Designing a minibinder against a DUF7344 protein

The target is a DUF7344 domain-containing protein from Natronolimnobius, possibly just one domain of it. Its site is a mostly helical surface bordered by a strand and a loop.

The target sequence: MNRTDTVHILASADRQIVLDELLVRNEELAVETLSEIVAARRHKLSPESVTETMVKQAQIRLVHEHLPTLADAGIINVSWSTQTITLCDGENTTRLLETAAELDNWPPADLQEPSRRKH

The starting binder, 90 residues long: MKKEMSEKEIDEFIKELLKSKRFLKKLKIVFEKTGSSPKNFEEYLEAFKKRLKKLIERNRKFYAKNRDKMLEAYLNADEEELIVIPEILQ

Backbone model:
């Protein structure tokens, strides 16, 4: 995977959110769960404020564009039997994350985690 | 052995999708609701085909592995879901 492919993968806020969530949770995630998270983070809304339409639209983008893109790049595995996604542990994921670390806006969305505080 | 969709297989996927009168009807309703360019449904449909082909070309392995699942996902999308698809294909 070359740098141009890596930059292309990271050129989507939705794909950045998916990567961040898979990294942070370090576990198998359901497509529906990711769709809810993407909708909430993309729109900067609490889960209670996210509409069913927003979640559905996020899921369509995931299924038709983002998951195919990430899977073909060797970044994720998709299981249709369980409708779940896992992060691949490999060279392409490592390269992608190294490129992401060069971005001013990575990780996406403002996360107020205690480990983030450096004083 | 990893399989990627060939150019012929991509064309057949798109043809099979567009054979569905139900899907075309839904797509036309979405076109009419957007009220924007292109000027008519025929131009809209040609743009849709070209953009969908490019999307599949970038994801040939995934579409080869998941051909029937992806075809089913497109065919079963409701009108509100199909509002999003033109945005994806831009």
């Amino acid at each position: 995977m070359n740098r141009t492919d890596t930059v292309h993968i990271l050129a989507s806020a939705d794909r950045q959110i998916v990567l961040d969530e898979l990294l942070v949770r370090n576990e198998e995630l359901a497509v529906e769960t990711l769709s809810e998270i993407v909708a909430a983070r993309r729109h900067k809304l609490s889960p209670e404020s996210v509409t069913e339409t927003m979640v559905k639209q996020a899921q369509i983008r995931l299924v038709h564009e983002h998951l195919p893109t990430l899977a073909d790049a060797g970044i994720i595995n998709v299981s249709w039997s369980t409708q779940t996604i896992t992060l691949c542990d490999g060279e392409n994921t490592t390269r992608l994350l190294e490129t992401a670390a060069e971005l001013d806006n990575w990780p996406p969305a403002d996360l107020q985690e205690p480990s983030r505080r450096k004083h | 052995m990893k399989k990627e969709m060939s150019e012929k297989e991509i064309d057949e996927f798109i043809k099979e999708l567009l054979k569905s009168k139900r899907f075309l009807k839904k797509l036309k309703i979405v076109f009419e609701k957007t009220g924007s360019s292109p000027k008519n449904f025929e131009e809209y449909l040609e743009a849709f085909k070209k953009r969908l082909k490019k999307l599949i070309e970038r994801n040939r392995k995934f579409y080869a592995k998941n051909r029937d699942k992806m075809l089913e996902a497109y065919l079963n999308a409701d009108e509100e879901e199909l509002i999003v698809i033109p945005e994806i294909l831009q």

Every structure and change in binding here is computed rather than measured. Each candidate makes swaps in the parent, the best binder so far, and is compared with it.

1. Consider F62Y with V84I. Does the pair raise, lower or preserve predicted binding? It lowers it. In the parent, Phe62 nestles among the target's Leu67, Pro68, Ala71 and Trp80, while Val84 meets the target's Gln57, Ile60 and Arg61. An added hydroxyl or extra bulk may fit poorly, but the candidate cannot be placed reliably, so the starting binder stays.

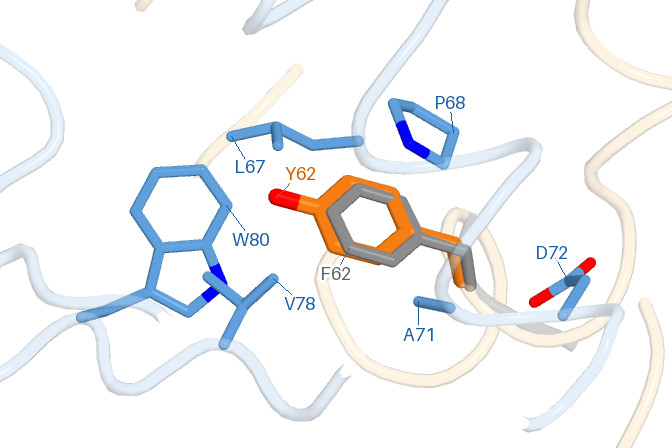
F62Y overlaid on the parent's pose near the target's Leu67, Pro68, Ala71 and Trp80, with the old side chain gray, the new orange and target residues blue. The close-ups each come from a single predicted structure, whose polar contacts are dashed; the text goes by what most predictions agree on, which may be fewer bonds.

2. What is the predicted outcome of K69V? A reduction in binding. The binder's Lys69, in helix 4, lies against the target's Trp80. No dependable pose emerges with valine, which may be too short to cover that ring or less comfortable in a helix.

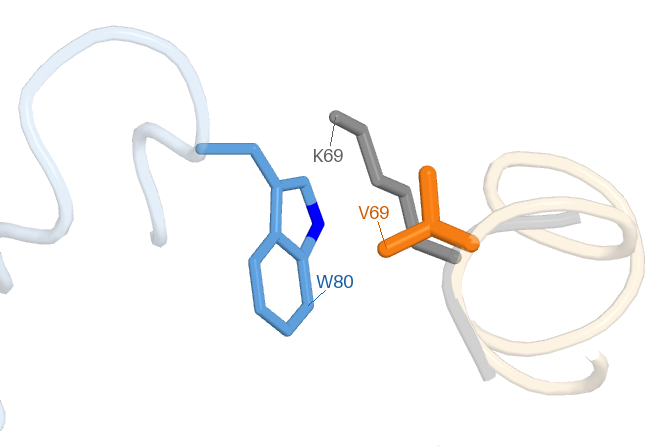
K69V overlaid on the parent's pose beside the target's Trp80.

3. Are L55A, M70R and Y74F together likely to strengthen binding? No, they probably weaken it. The binder's Leu55 touches the target's Glu65, Met70 its Val63 and Trp80, and Tyr74 hydrogen-bonds to its His64. Putting charge into methionine's greasy seat could be costly, but the new arrangement is uncertain and no swap is isolated.

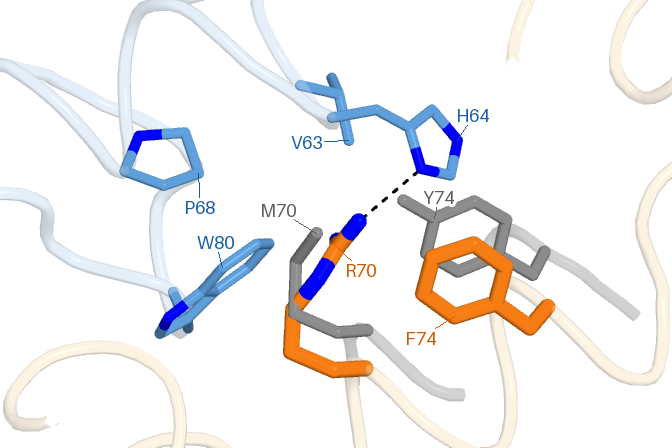
M70R and Y74F with the target's Val63, His64, Pro68 and Trp80.

4. How should N66H with Y74F compare with the parent? Binding is likely comparable. Histidine, like asparagine, touches and hydrogen-bonds to the target's Trp80. Phenylalanine gives up the hydrogen bond to the target's His64 but still rests against it, suggesting that the hydroxyl is dispensable. The parent stays.

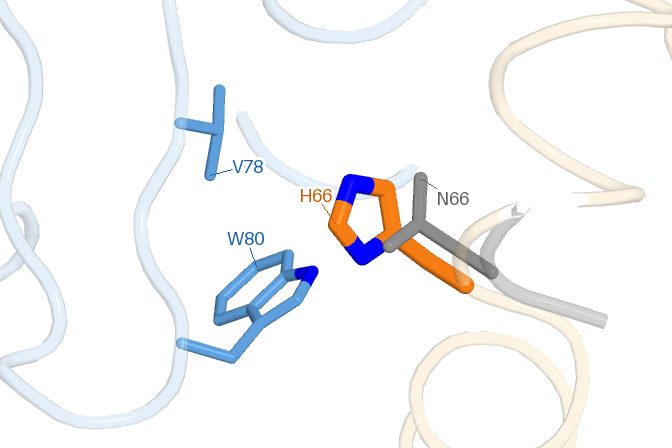
N66H beside the target's Val78 and Trp80.

5. Does a candidate with K61H, F62V and Y74T bind more tightly? No, predicted binding is weaker. The parent's Lys61 and Phe62 make backbone hydrogen bonds with the target's Asp72. Shrinking the rings at binder positions 62 and 74 plausibly leaves the target's Pro68 and His64 less covered, though no trustworthy pose confirms this.

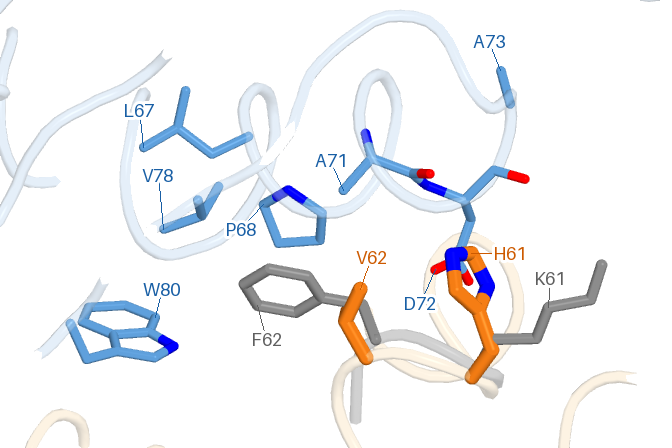
F62V and K61H overlaid on the parent's pose near the target's Leu67, Pro68, Ala71 and Asp72.

6. Consider R60L, N66V and Y74W. Does predicted binding rise, fall or hold? It falls. The binder's Arg60 only grazes the target's Asp72. Valine cannot reproduce Asn66's side-chain hydrogen bond to the target's Trp80, and tryptophan may crowd its His64. With the placement unresolved, these remain guesses.

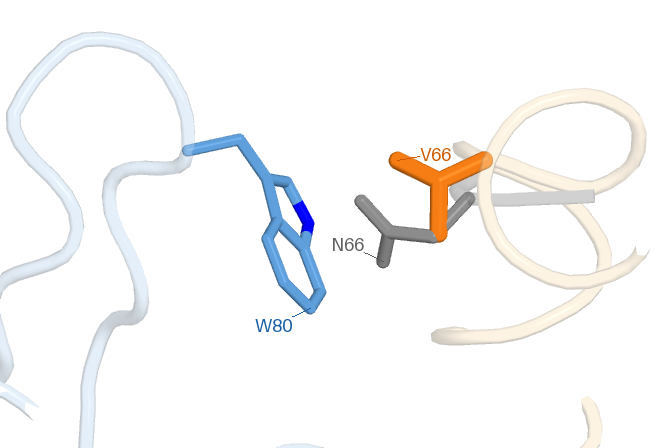
N66V overlaid on the parent's pose beside the target's Trp80.

7. What do R58T, K61R and M70V do to modelled binding? They reduce it. The binder's Arg58 hydrogen-bonds to the target's His8, and Met70 reaches its Val63 and Trp80. Both replacements are shorter and may fall out of range, but there is no reliable complex to check.

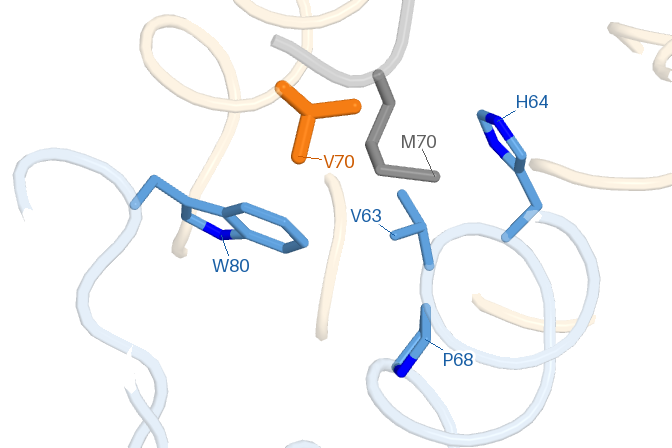
M70V with the target's Val63, His64, Pro68 and Trp80.

8. Are F62Y, M70Y and V84E likely to help binding? No, they probably weaken it. All replace nonpolar binder side chains with more polar ones, perhaps costly to bury against the target's Leu67, Val63 and Ile60. The prediction settles on no clear pose.

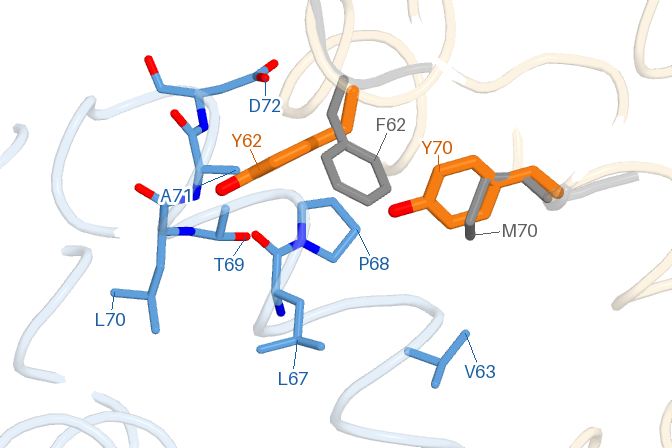
F62Y and M70Y overlaid on the parent's pose near the target's Val63, Leu67, Pro68 and Ala71.

9. What should we expect from R60I with F62L? Binding is likely impaired. Leucine keeps binder position 62 hydrophobic but lacks the flat ring that meets the target's Pro68. Shape may therefore matter, although the pose is uncertain and losing the binder's Arg60 could contribute.

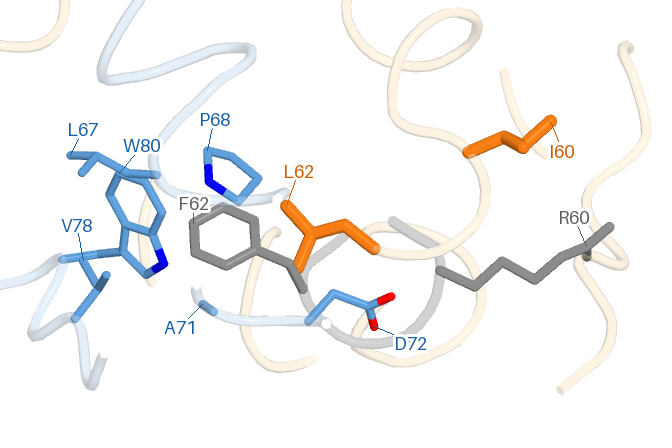
F62L and R60I near the target's Leu67, Pro68, Ala71 and Asp72.

10. Does a candidate with E57R, A73D and Y74F bind more tightly? Yes, far more tightly in the prediction, and it becomes the parent. The binder's Ala73 scarcely reached the target's His64, whereas Asp73 sits against it, alongside Phe74. Binder position 57 has no steady contact before or after. Since Y74F brought no gain in candidate 4, aspartate beside histidine is a tempting explanation, but the swaps share the credit.

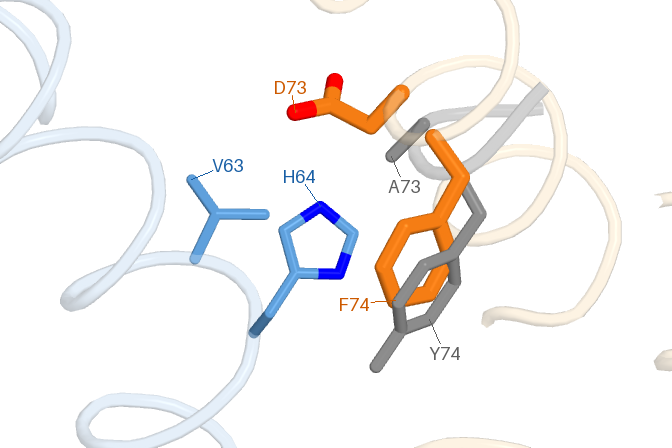
A73D and Y74F with the target's Val63 and His64.

11. Consider K69R, I83E and I88Q. Do they raise, lower or preserve predicted binding? They lower it sharply. The parent's Lys69 meets the target's Trp80, Ile83 brushes its Gln57, and Ile88 lies across its Ile60, Arg61 and Glu65. Making helix 5 more polar may spoil that fit, though the candidate has no credible pose to inspect.

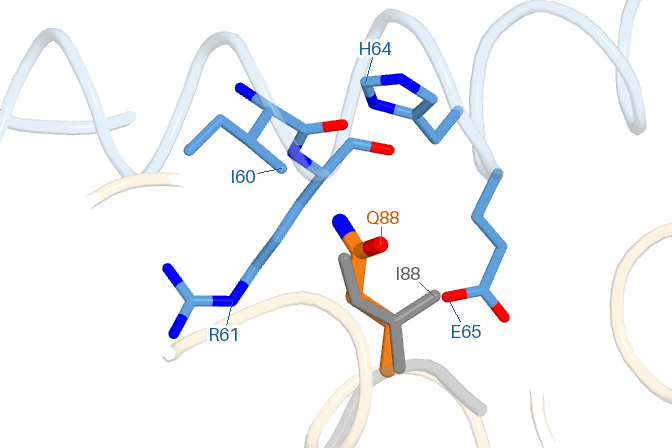
I88Q with the target's Ile60, Arg61, His64 and Glu65.

12. What is the predicted outcome of L55K, F74I and V84A? Reduced binding. Lys55, like the leucine before it, only skims the target's His64, which Ile74 still touches. Ala84 keeps contact with the target's Gln57 but trades packing against its Arg61 for a backbone hydrogen bond. The binder's Ile88 also leaves that arginine, so thinner packing may explain the loss.

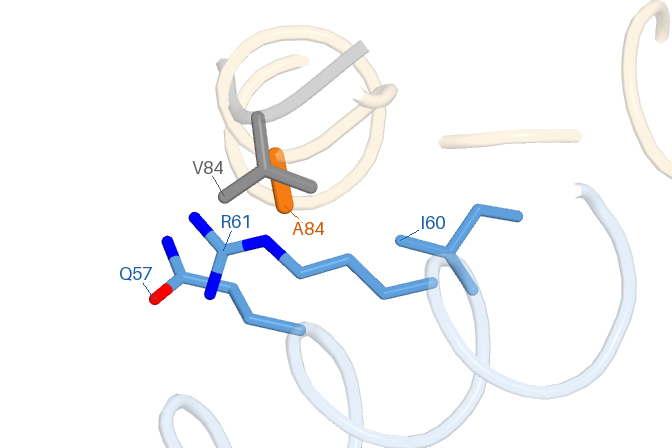
V84A with the target's Gln57, Ile60 and Arg61.

13. Is E81R likely to strengthen binding? No, it probably weakens it. In helix 5, the binder's Glu81 lies against the target's Lys56 and Ile60, while arginine keeps only Ile60. A positive charge near that lysine is plausibly unwelcome, despite new contacts between the binder's Lys61 and the target's Asp72.

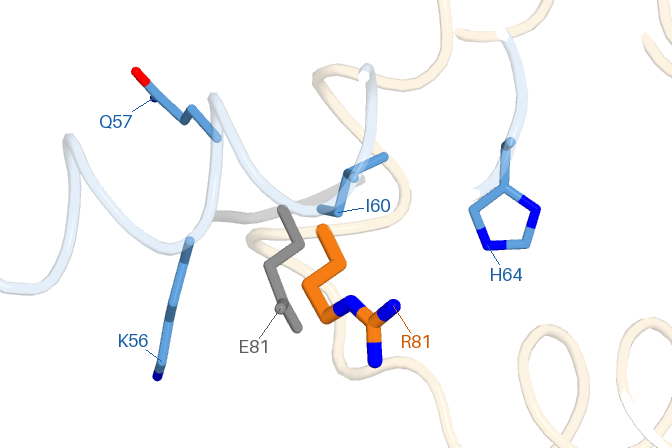
E81R with the target's Lys56, Gln57, Ile60 and His64.

14. How should L55K with E80D compare with the parent? Binding is likely much improved, and both are carried forward. From helix 3, Lys55 now forms a salt bridge with the target's Glu65 and a hydrogen bond to its His64 backbone. The shorter Asp80 leaves the target's Thr53 but keeps a backbone hydrogen bond with its Gln57. Charge pairing may help, yet the same lysine made no bridge in candidate 12, so context seems to matter.

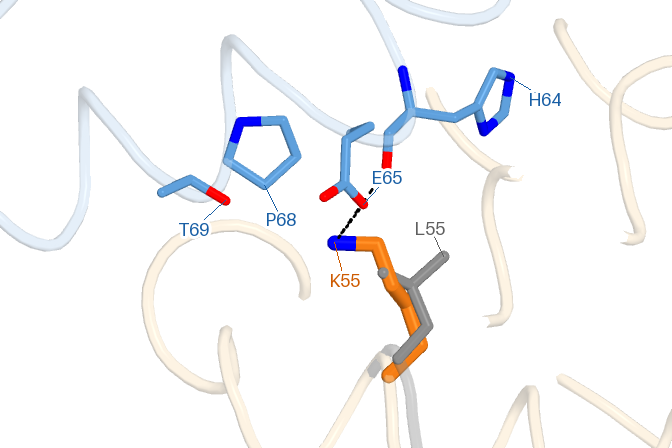
L55K with the target's His64, Glu65, Pro68 and Thr69.

15. Does the E81F candidate bind more tightly? Yes, it is predicted to, and it becomes the parent. Phenylalanine gives up the target's Lys56, keeps its Ile60 and reaches its His64. Arginine also lost Lys56 but never gained His64, which suggests that an uncharged ring spanning isoleucine and histidine makes the difference.

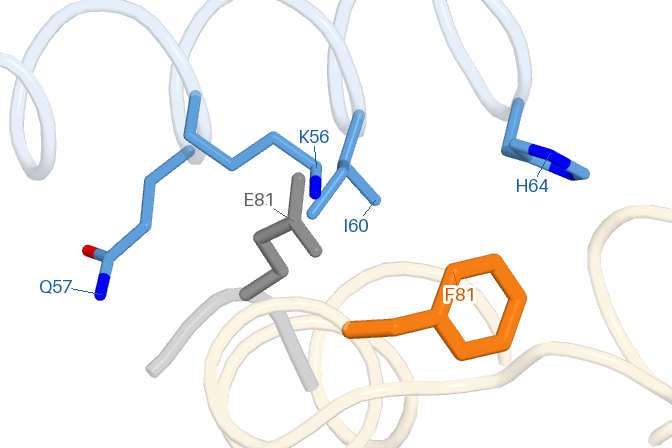
E81F with the target's Lys56, Gln57, Ile60 and His64.

16. Consider N66F, I83Q and V84Y. Does predicted binding rise, fall or hold? It falls steeply. Phe66 touches the target's Val78 and Trp80 but lacks asparagine's hydrogen bond to the latter. Gln83 makes no steady contact, and Tyr84 hydrogen-bonds to the target's Arg61 while leaving its Gln57. The binder also loses Lys55's salt bridge and Lys61's hold on the target's Asp72, so the larger rings may disturb the wider fit.

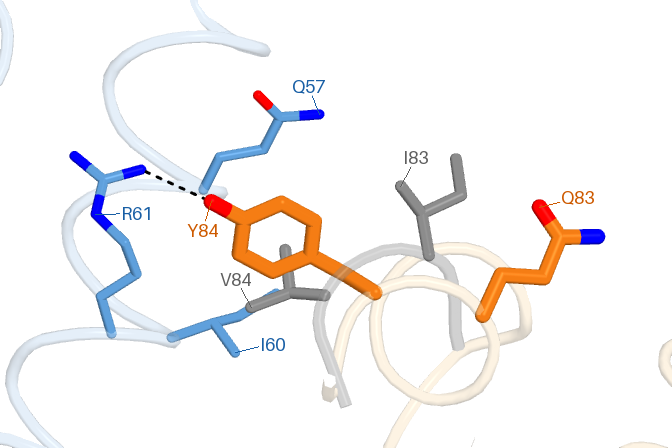
V84Y and I83Q with the target's Gln57, Ile60 and Arg61.

The best design is candidate 15, carrying L55K, E57R, A73D, Y74F, E80D and E81F. Its interface is confidently modelled, and its predicted binding is far better than the starting binder's.

Its sequence: MKKEMSEKEIDEFIKELLKSKRFLKKLKIVFEKTGSSPKNFEEYLEAFKKRLKKKIRRNRKFYAKNRDKMLEDFLNADEDFLIVIPEILQ

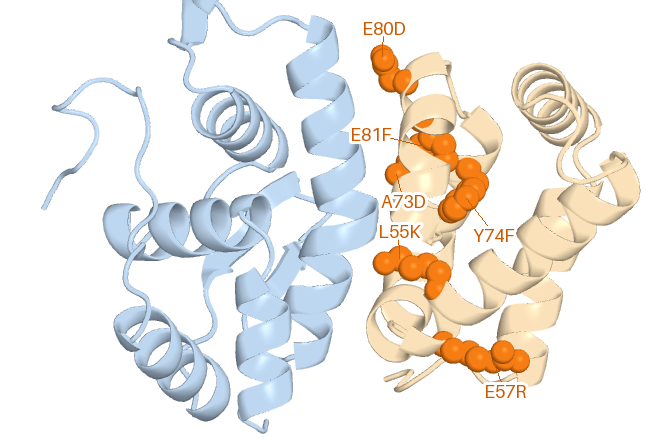
The final complex, with the target pale blue, the binder pale orange and side chains changed from the start as orange spheres.

What does this target want? The predictions favor a nonpolar center, with the binder's Phe74 and Phe81 against the target's His64 and the binder's Val84 and Ile88 over its Ile60. The binder's Asp73 adds a hydrogen bond to that histidine, and its Phe62 covers the target's Leu67, Pro68 and Ala71. Beside the target's Trp80, they favor lysine at binder position 69 and a hydrogen-bonding side chain at 66. Around the edge, the binder's Lys55, Asp78 and Glu87 pair with the target's Glu65, Lys56 and Arg61, respectively.

The clearest things to avoid are valine at binder position 69 and arginine at 81, each unfavorable alone. Replacing the binder's Phe62, Met70, Val84 or Ile88 also looks risky, though that evidence comes only from combined swaps.